Q: The target is a bacterial DUF433 domain-containing protein, with this sequence: MSTTPETMTTYEHVQLDSKGVPVIVGTTMKVVELVMAQMAYGWSPEELHFQHPYLTLGQIHSALAYYWDHKEELDADIERRRQYAEDERRNAGLSPLAGKLHKQKFPS
The starting binder is an antibody Fv, with each chain numbered sequentially from its own first residue: VH: QVQLQESGPGLVKPSETLSLTCAVSGHSISSGDVLGWIRQPPGRGLEWIGSILNSKFTRTNPSLKSRATISVDTSKNQFSLKLNSVTAADTAVYYCARLDYSEGVFAYWGQGTLVTVSS VL: DIQLTQSPSFLSASVGDRVTIICRASQGIMNALAWYQQKPGKAPKLLIYAASNLHSGVPSRFSGSGSGTEFTLTISSLQPEDFATYYCQQVYQYPLTFGQGTKVEIK

Predicted complex (target, then binder):
Amino acid sequence: MSTTPETMTTYEHVQLDSKGVPVIVGTTMKVVELVMAQMAYGWSPEELHFQHPYLTLGQIHSALAYYWDHKEELDADIERRRQYAEDERRNAGLSPLAGKLHKQKFPS
Amino acid sequence: QVQLQESGPGLVKPSETLSLTCAVSGHSISSGDVLGWIRQPPGRGLEWIGSILNSKFTRTNPSLKSRATISVDTSKNQFSLKLNSVTAADTAVYYCARLDYSEGVFAYWGQGTLVTVSS
Amino acid sequence: DIQLTQSPSFLSASVGDRVTIICRASQGIMNALAWYQQKPGKAPKLLIYAASNLHSGVPSRFSGSGSGTEFTLTISSLQPEDFATYYCQQVYQYPLTFGQGTKVEIK
């Protein structure tokens, strides 16, 4: 396990990694990644589980609750990830297909 | 207490369709349930066939090359497996199962039913 | 596809022995691993989920550990009712896959 030091939150299934990023305990799933999937597709917690079978509903609900309690901070993080991917594509001069720079390109 | 029970023909001819139904009792199948089929050839290991969520999302094992179809009938509180174009390699005990969301795995299993594909 | 390889495939042990079964994944799967027990003629029964969490009603002599690519099921003091075949299963990504099984015989 390479995520040290880790900081526990008051949410049983959410911890902060060494960079202060909220992640689901025992996984590499960032809270913002789960939220972005929900925003993109409108999925229910059950549908999120089906698409990410390693997550329990307790983990999913805890992450979503954490998001709502830290919404301003996490929304800003989501926008930073989107802008970084857009800037990398533009600066690299690549076509959208060839660029391969996604919101998930950010190092964890 | 949730119970699952497989039913269907125990003998199927090669090239025909294997059809099984799982009856669920002690629980009403809802739009949030993940249901699945797993099989085990005699004397061999377990193979996941597929999973379904409320007939909206279905995943099947690519090893079955799209021969498997899973469906749900909530009015009968049942779900089903159809496996097309069977061969002797499809001879197995077939299990239906239901996922436990707090554990994220299949925790409720039927007793299993042997389906033999005879030449 | 993620392959799970169990070792040993077969073992024989005495009542009271400590038994260890290893499951190795062909790639990292975090903690997304379950262990099942299957007795002849019966459906698998869930023992362990998320690598280390004991399913309700499972005796405390069963425990699980590991993450990433290597996982262990331990029976601290083997009982006569523990003879069975044990399977690991990954739930990290589709297709869901099982290990080939470990058959435990009790003398």
Every structure and every binding effect discussed here is a computer prediction, not a measurement. Take that starting design as the baseline. The first mutant pairs heavy-chain R59F, in CDR-H2, with light-chain M30H, in CDR-L1. Up, down, or flat: predicted binding after R59F/M30H?

A: Down, by prediction, so the baseline stays. Heavy-chain Arg59 lies against target Phe50 and hydrogen-bonds to target Gln51; Phe59 still covers both residues but loses the hydrogen bond. Light-chain Met30 rests on target Thr27 and Tyr54, while His30 keeps only Thr27. Lost polar pairing and lost hydrophobic cover may both contribute, but the pair doesn't separate them.

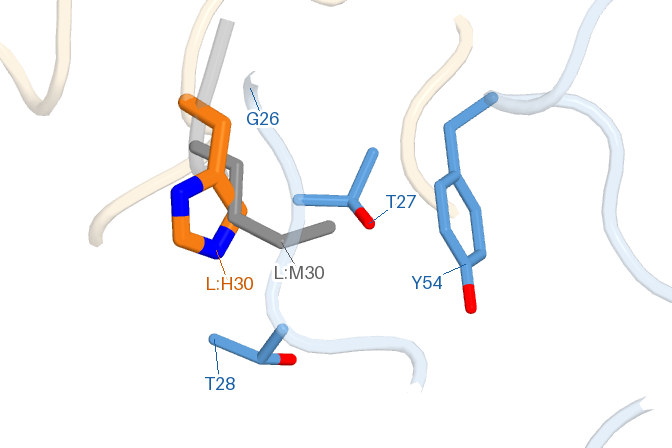
Light-chain M30H (old side chain gray, new one orange) with target Gly26, Thr27, Thr28 and Tyr54 in blue. Here and below, any dashes link polar atoms that lie close in one sampled model; a bond that most other predictions lack is treated as absent in the text.

Q: Next, heavy-chain Tyr101, in CDR-H3, becomes histidine. Claim: the Y101H variant and the baseline are predicted to bind the target about equally. True or false?

A: True, about equally, so the baseline is unchanged. Tyr101 lies against target Glu46, His49 and Leu57, and its backbone hydrogen-bonds to the backbone of Leu57. His101 keeps that backbone bond and its contact with Leu57 but gives up Glu46 and His49. The retained anchor at Leu57 may be what matters most here.

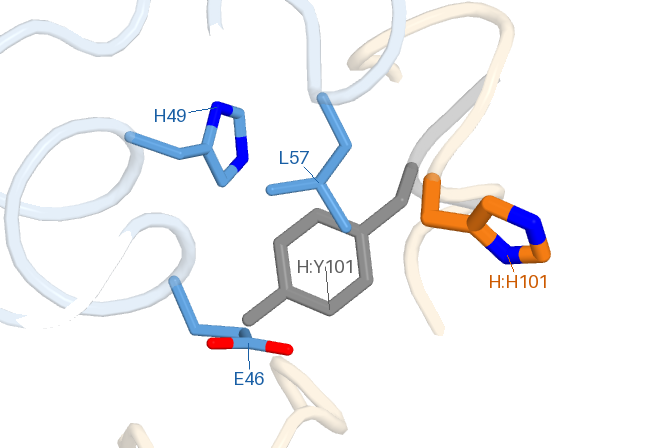
Heavy-chain Y101H beside target Glu46, His49 and Leu57.

Q: Now a mutant with one replacement in each chain's third loop: heavy-chain E103Q and light-chain Y94K. Judge the E103Q/Y94K variant: is binding to the target predicted to drop?

A: Yes, it is predicted to drop sharply, and the baseline stays. In the baseline, heavy-chain Glu103 only grazes target Thr56. Light-chain Tyr94 does more: its side chain hydrogen-bonds to the backbone of target Phe50 and lies against target Pro53. The mutant's placement on the target is too uncertain to read new contacts. Lysine lacks tyrosine's aromatic ring, which may matter beside Pro53, but the two replacements were not separated.

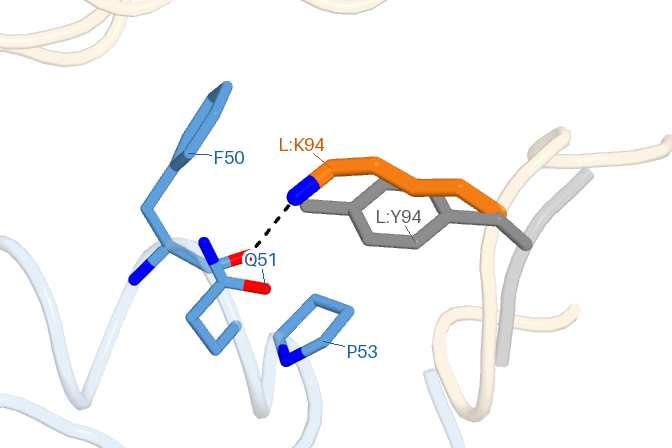
Light-chain Y94K near target Phe50, Gln51 and Pro53.

Q: Heavy-chain S31D, in CDR-H1, comes together with heavy-chain G104S, in CDR-H3. How does S31D/G104S look for predicted binding?

A: Promising: binding is predicted to improve, and this mutant becomes the new baseline. Ser31 has no steady contact, and Asp31 merely comes near target Glu46. Gly104 only brushes target His49, Pro53 and Thr56, whereas Ser104 hydrogen-bonds to His49 and to the backbone of Leu55, and rests against Thr56. Those new polar contacts are a plausible source of the gain, though the pair leaves the credit unsettled. Elsewhere, light-chain Leu96 gains Pro53, while heavy-chain Leu99 and Tyr101 lose their packing against His49, and Tyr101 also leaves Glu46.

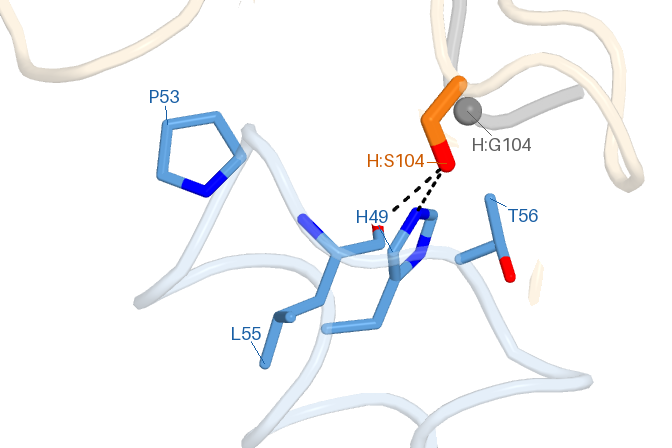
Heavy-chain G104S with target His49, Pro53, Leu55 and Thr56.

Q: On that new baseline, heavy-chain S102L, in CDR-H3, joins light-chain N31Y, in CDR-L1. Up, down, or flat: predicted binding after S102L/N31Y?

A: Down, according to the predictions; the baseline holds. Leu102 has the same marginal contact with target Thr56 as Ser102. Light-chain Tyr31 settles against target Gly26, which Asn31 only grazed. Meanwhile, heavy-chain Ser104 loses its packing against Thr56 and light-chain Leu96 loses Pro53. These modest shifts don't clearly explain the decline, or show which replacement causes it.

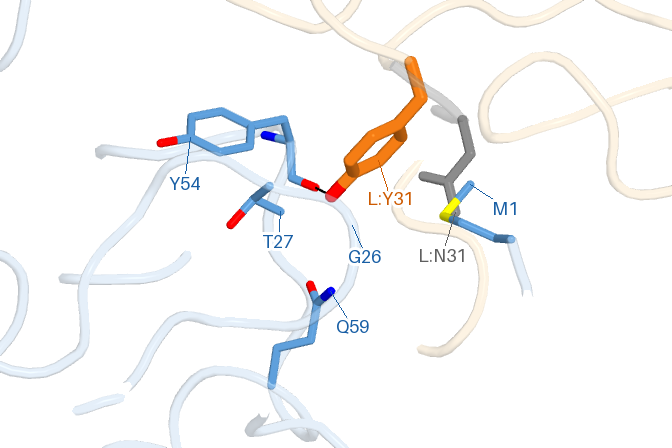
Light-chain N31Y with target Met1, Gly26, Thr27, Tyr54 and Gln59.

Q: Two CDR-H3 replacements follow, heavy-chain S102T and S104F. Claim: the S102T/S104F variant and the baseline are predicted to bind the target about equally. True or false?

A: False; the variant is predicted to bind much worse, and the baseline remains. Thr102 stays marginal, near target Thr56 and Leu57. Phe104 lies against target His49, Phe50 and Pro53, but Ser104's hydrogen bonds to His49 and the Leu55 backbone disappear. A phenylalanine side chain cannot replace them, which may contribute to the loss. Several contacts elsewhere also go, including heavy-chain Leu53 with target Glu46 and light-chain Met30 with target Thr28.

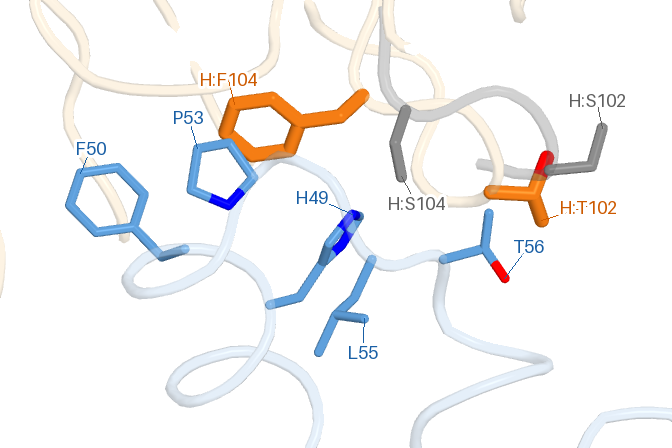
Heavy-chain S104F and S102T around target His49, Phe50, Pro53, Leu55 and Thr56.

Q: Position 104 changes again, this time to leucine, alongside heavy-chain G32N in CDR-H1. Judge the G32N/S104L variant: is binding to the target predicted to drop?

A: Yes, a drop is predicted, and the baseline stays. Asn32 gains packing against target Glu46, where Gly32 was marginal. Leu104 covers target Tyr54, Leu55 and Thr56 but loses both of Ser104's hydrogen bonds. As with phenylalanine, losing that polar side chain may outweigh the added hydrophobic contact. Gains elsewhere, such as heavy-chain Asn54 bonding to target Glu47, don't rescue the mutant.

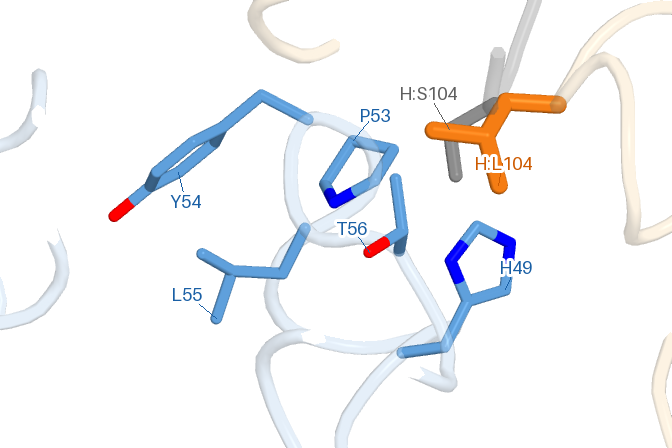
Heavy-chain S104L with target His49, Pro53, Tyr54, Leu55 and Thr56.

Q: A single replacement in CDR-H2: heavy-chain Phe57 becomes methionine. How does F57M look for predicted binding?

A: Promising: binding is predicted to improve, and F57M joins the baseline. Met57 lies against the same four target residues as Phe57: Trp43, Glu47, Phe50 and Gln51. The neighboring heavy-chain Lys56 loses its salt bridge with Glu47, yet the prediction still favors the mutant. Methionine's flexible, hydrophobic side chain may suit this mixed patch better than a rigid ring, though the contact list itself shows no gain.

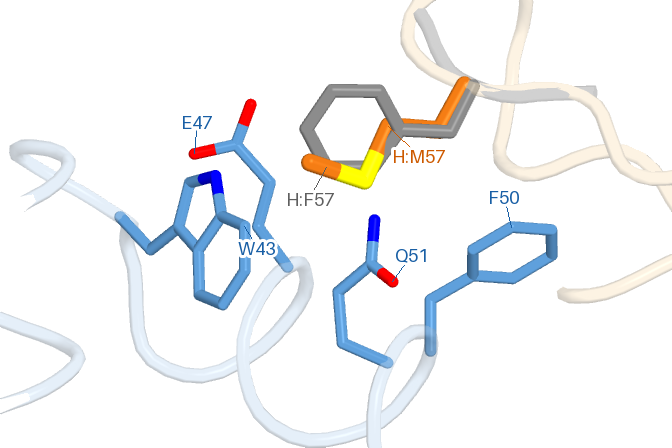
Heavy-chain F57M with target Trp43, Glu47, Phe50 and Gln51.

Q: With Met57 in place, heavy-chain I52L, in CDR-H2, is paired with light-chain Y94S, in CDR-L3. Up, down, or flat: predicted binding after I52L/Y94S?

A: Down, and by a large predicted margin, so the baseline stays. Leu52 grazes target Phe50 just as Ile52 did. Light-chain Ser94, however, has no steady target contact, losing Tyr94's hydrogen bond to the Phe50 backbone and its packing against Pro53. The shorter side chain probably leaves this area poorly filled, although Y94S was not tried alone.

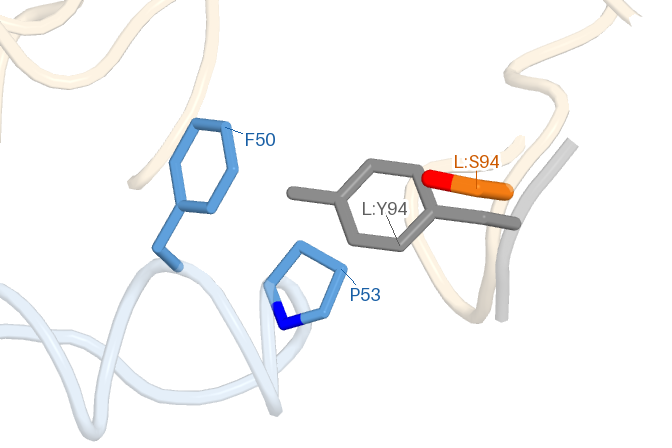
Light-chain Y94S near target Phe50 and Pro53.

Q: Heavy-chain Glu103, in CDR-H3, now becomes isoleucine, with nothing else altered. Claim: the E103I variant and the baseline are predicted to bind the target about equally. True or false?

A: True, about equally in the predictions; the baseline is unchanged. Both Glu103 and Ile103 make only marginal contact with target Thr56, so swapping charge for hydrophobicity may matter little here. Nearby, heavy-chain Tyr101 gains packing against Leu57 while Ser104 loses its packing against Thr56.

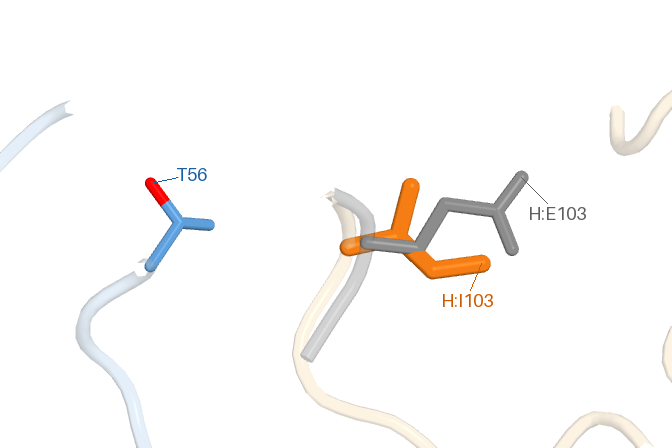
Heavy-chain E103I beside target Thr56.

Q: Back in CDR-H1, heavy-chain Gly32 becomes serine. Judge the G32S variant: is binding to the target predicted to drop?

A: No, it is predicted to hold steady, and the baseline stays. Gly32 only grazes target Glu46, whereas Ser32 hydrogen-bonds to it. A polar side chain suits an acidic partner, but the contacts don't explain why the extra bond brings no predicted gain.

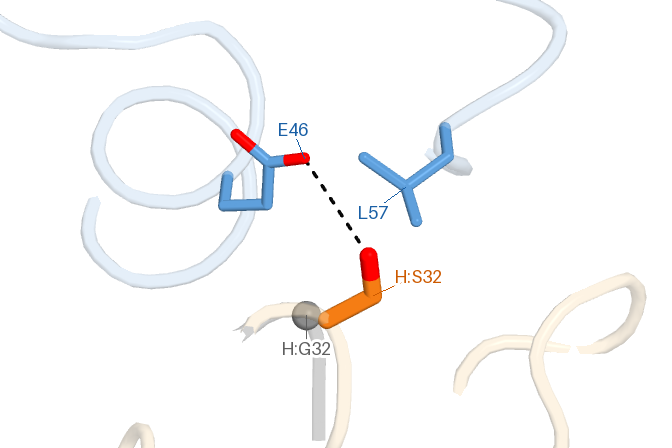
Heavy-chain G32S with target Glu46 and Leu57.

Q: Four replacements arrive together: heavy-chain S51L and L53V in CDR-H2, light-chain A32L in CDR-L1, and light-chain Y92L in CDR-L3. How does S51L/L53V/A32L/Y92L look for predicted binding?

A: Poor; binding is predicted to deteriorate greatly, and the baseline is kept. Before the change, heavy-chain Ser51 lies against target Phe50, and Leu53 spans target Glu46, Glu47 and Phe50. Light-chain Ala32 grazes target Tyr54, which Tyr92 covers more fully. The mutant's position on the target is not predicted reliably, so its contacts can't be compared. Altered side-chain sizes may disturb the fit, but no single replacement can be blamed.

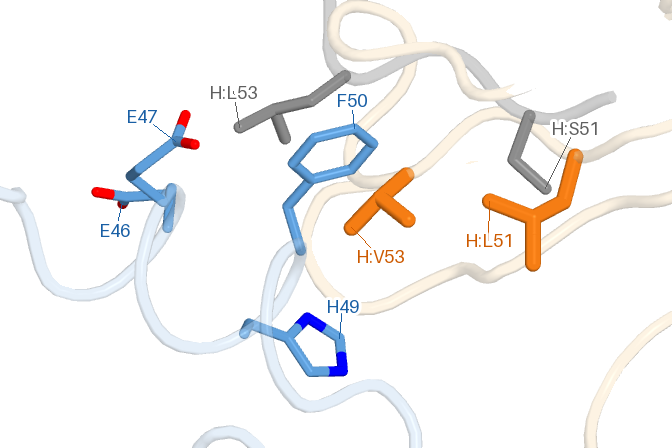
Heavy-chain L53V and S51L with target Glu46, Glu47, His49 and Phe50.

Q: Light-chain Tyr92, in CDR-L3, is now replaced by tryptophan on its own. Up, down, or flat: predicted binding after Y92W?

A: Flat in the predictions, so the baseline stands. Tyr92 and Trp92 both lie against target Tyr54. Either aromatic side chain appears able to cover that residue, and the larger one brings no predicted benefit.

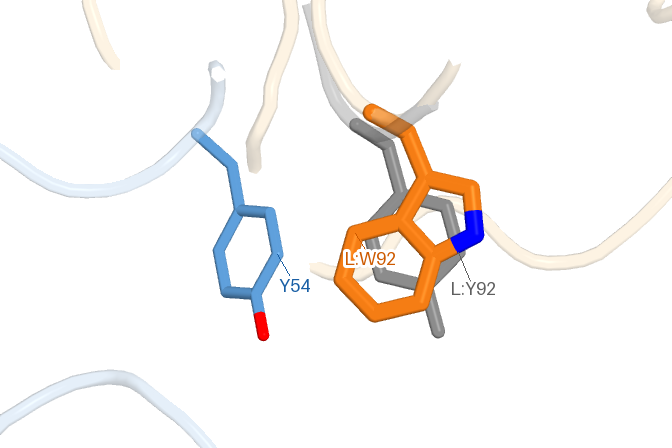
Light-chain Y92W against target Tyr54.

Q: Another fourfold mutant combines heavy-chain L53T and T58Q, both in CDR-H2, with light-chain N31H in CDR-L1 and Y94R in CDR-L3. Claim: the L53T/T58Q/N31H/Y94R variant and the baseline are predicted to bind the target about equally. True or false?

A: False; the variant is predicted to bind far worse, leaving the baseline in place. Two substantial contacts are at stake: heavy-chain Leu53 over target Glu46, Glu47 and Phe50, and light-chain Tyr94 at target Phe50 and Pro53. Heavy-chain Thr58 and light-chain Asn31 are marginal, near Phe50 and Gly26 respectively. The mutant has no dependable predicted placement. Losing leucine's hydrophobic bulk and tyrosine's ring may both hurt, but the combination can't apportion the damage.

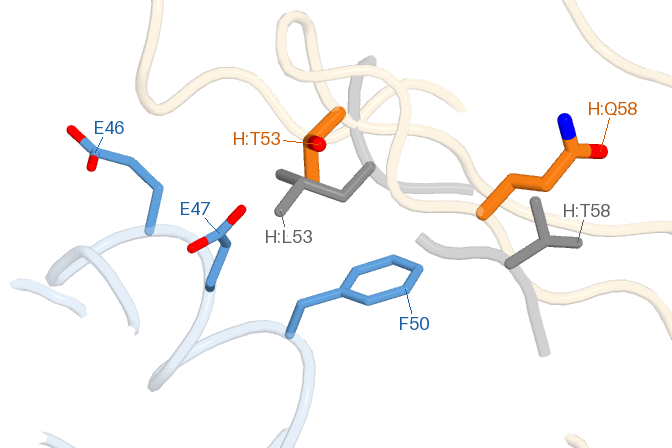
Heavy-chain L53T and T58Q with target Glu46, Glu47 and Phe50.

Q: Heavy-chain Thr58 then becomes glutamate by itself. Judge the T58E variant: is binding to the target predicted to drop?

A: No, predicted binding holds steady, and the baseline doesn't change. Thr58 and Glu58 both only graze target Phe50. With so little contact, even a new negative charge may have little influence.

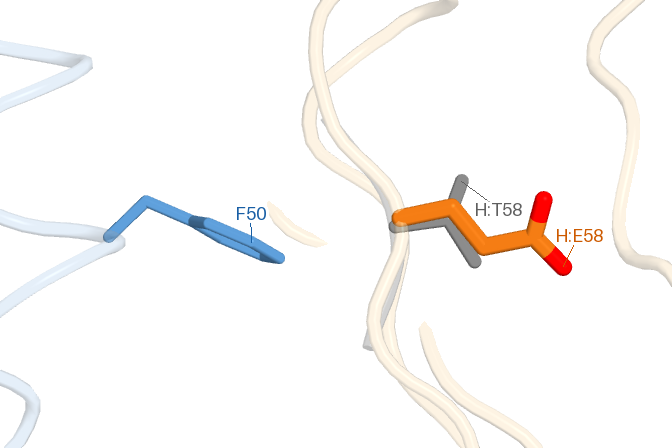
Heavy-chain T58E near target Phe50.

Q: Heavy-chain Ile52, also in CDR-H2, becomes threonine. How does I52T look for predicted binding?

A: Unremarkable, with predicted binding about unchanged and the baseline kept. Thr52 retains Ile52's slight contact with target Phe50, while light-chain Tyr94 gains packing against the same residue. The modest role of position 52 may explain its tolerance of a smaller, more polar side chain.

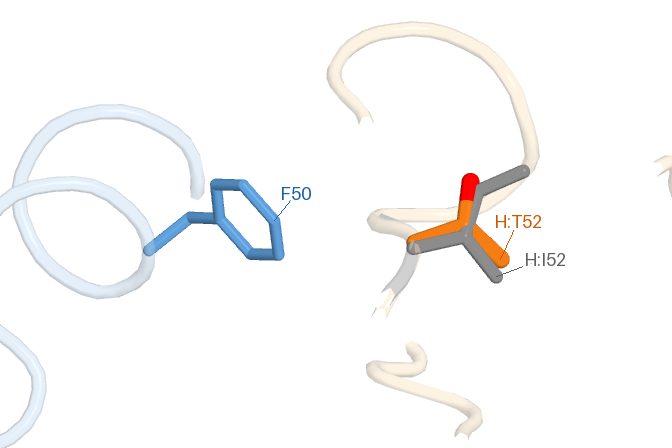
Heavy-chain I52T near target Phe50.

Q: A further mutant combines G32S, in heavy-chain CDR-H1, with L99V, Y101L and E103I in heavy-chain CDR-H3. Up, down, or flat: predicted binding after G32S/L99V/Y101L/E103I?

A: Up, by prediction, and all four replacements enter the baseline. Ser32 hydrogen-bonds to and lies against target Glu46. Val99 keeps Leu99's slight contact with target His49, and Ile103 remains marginal at Thr56. Tyr101 had only grazed Thr56 and Leu57; Leu101 lies against His49 and Leu57, with a backbone-to-backbone hydrogen bond to Leu57. Ser104 also gains a hydrogen bond to the Thr56 backbone. Better hydrophobic contact at Leu57 may help. G32S and E103I were each flat alone, but that doesn't isolate Y101L, L99V or their combined effects.

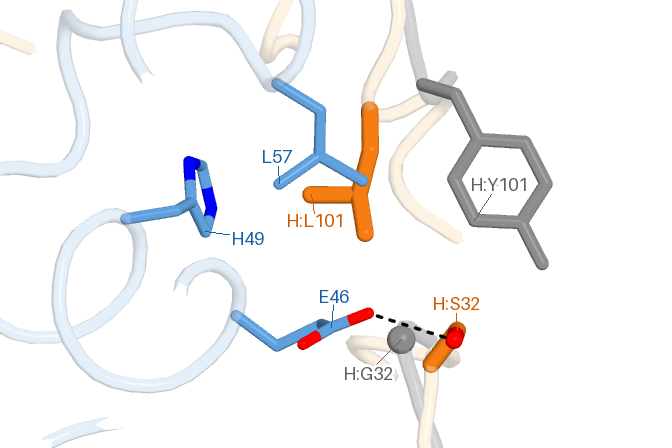
Heavy-chain Y101L and G32S with target Glu46, His49 and Leu57.

Q: Which design is the overall best, and how does it compare with the start?

A: This last mutant is the best, predicted to bind far better than the starting design, with moderate confidence in its interface. Its sequence is: VH: QVQLQESGPGLVKPSETLSLTCAVSGHSISDSDVLGWIRQPPGRGLEWIGSILNSKMTRTNPSLKSRATISVDTSKNQFSLKLNSVTAADTAVYYCARVDLSISVFAYWGQGTLVTVSS VL: DIQLTQSPSFLSASVGDRVTIICRASQGIMNALAWYQQKPGKAPKLLIYAASNLHSGVPSRFSGSGSGTEFTLTISSLQPEDFATYYCQQVYQYPLTFGQGTKVEIK

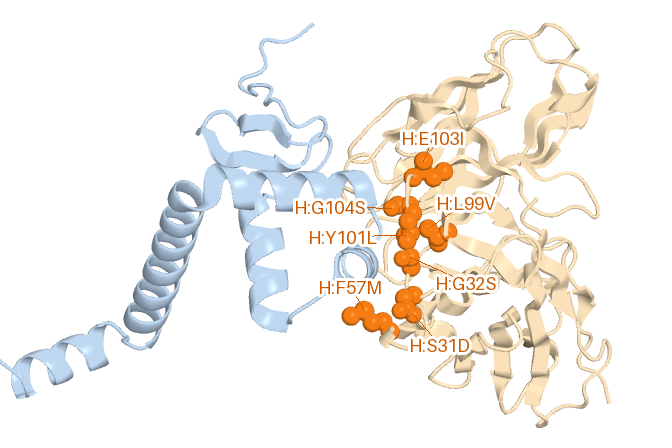
The whole final complex, target pale blue and binder pale orange, with side chains that differ from the start shown as orange spheres.

Q: What does this target want from a binder?

A: The predictions favor a hydrophobic heavy-chain center around target Phe50, with Leu53 and Met57 reaching its neighbors. Met57 has the clearest support, having improved on phenylalanine alone. Leu53 looks worth keeping, though its replacements were tested only in groups.

At heavy-chain 104, a small polar serine suits His49 and the nearby backbone; the phenylalanine and leucine mutants both lost its hydrogen bonds and fared worse, albeit with partner replacements. At 101, leucine fits the Leu57 area in the best design, but its separate contribution is unknown.

On the light chain, keep an aromatic residue at 92 to cover Tyr54, and favor Tyr94 for Phe50 and Pro53. Lysine, serine and arginine at 94 all appeared in much weaker mutants, though never alone. Be cautious about replacing heavy-chain Arg59 or light-chain Met30, whose joint change was unfavorable.

Heavy-chain 52, 58 and 103 tolerate some single replacements, so they offer freedom rather than obvious gains. Above all, avoid trading well-placed polar contacts for bulk, and don't judge a design by its number of contacts alone: F57M was predicted to improve binding even as a neighboring salt bridge vanished.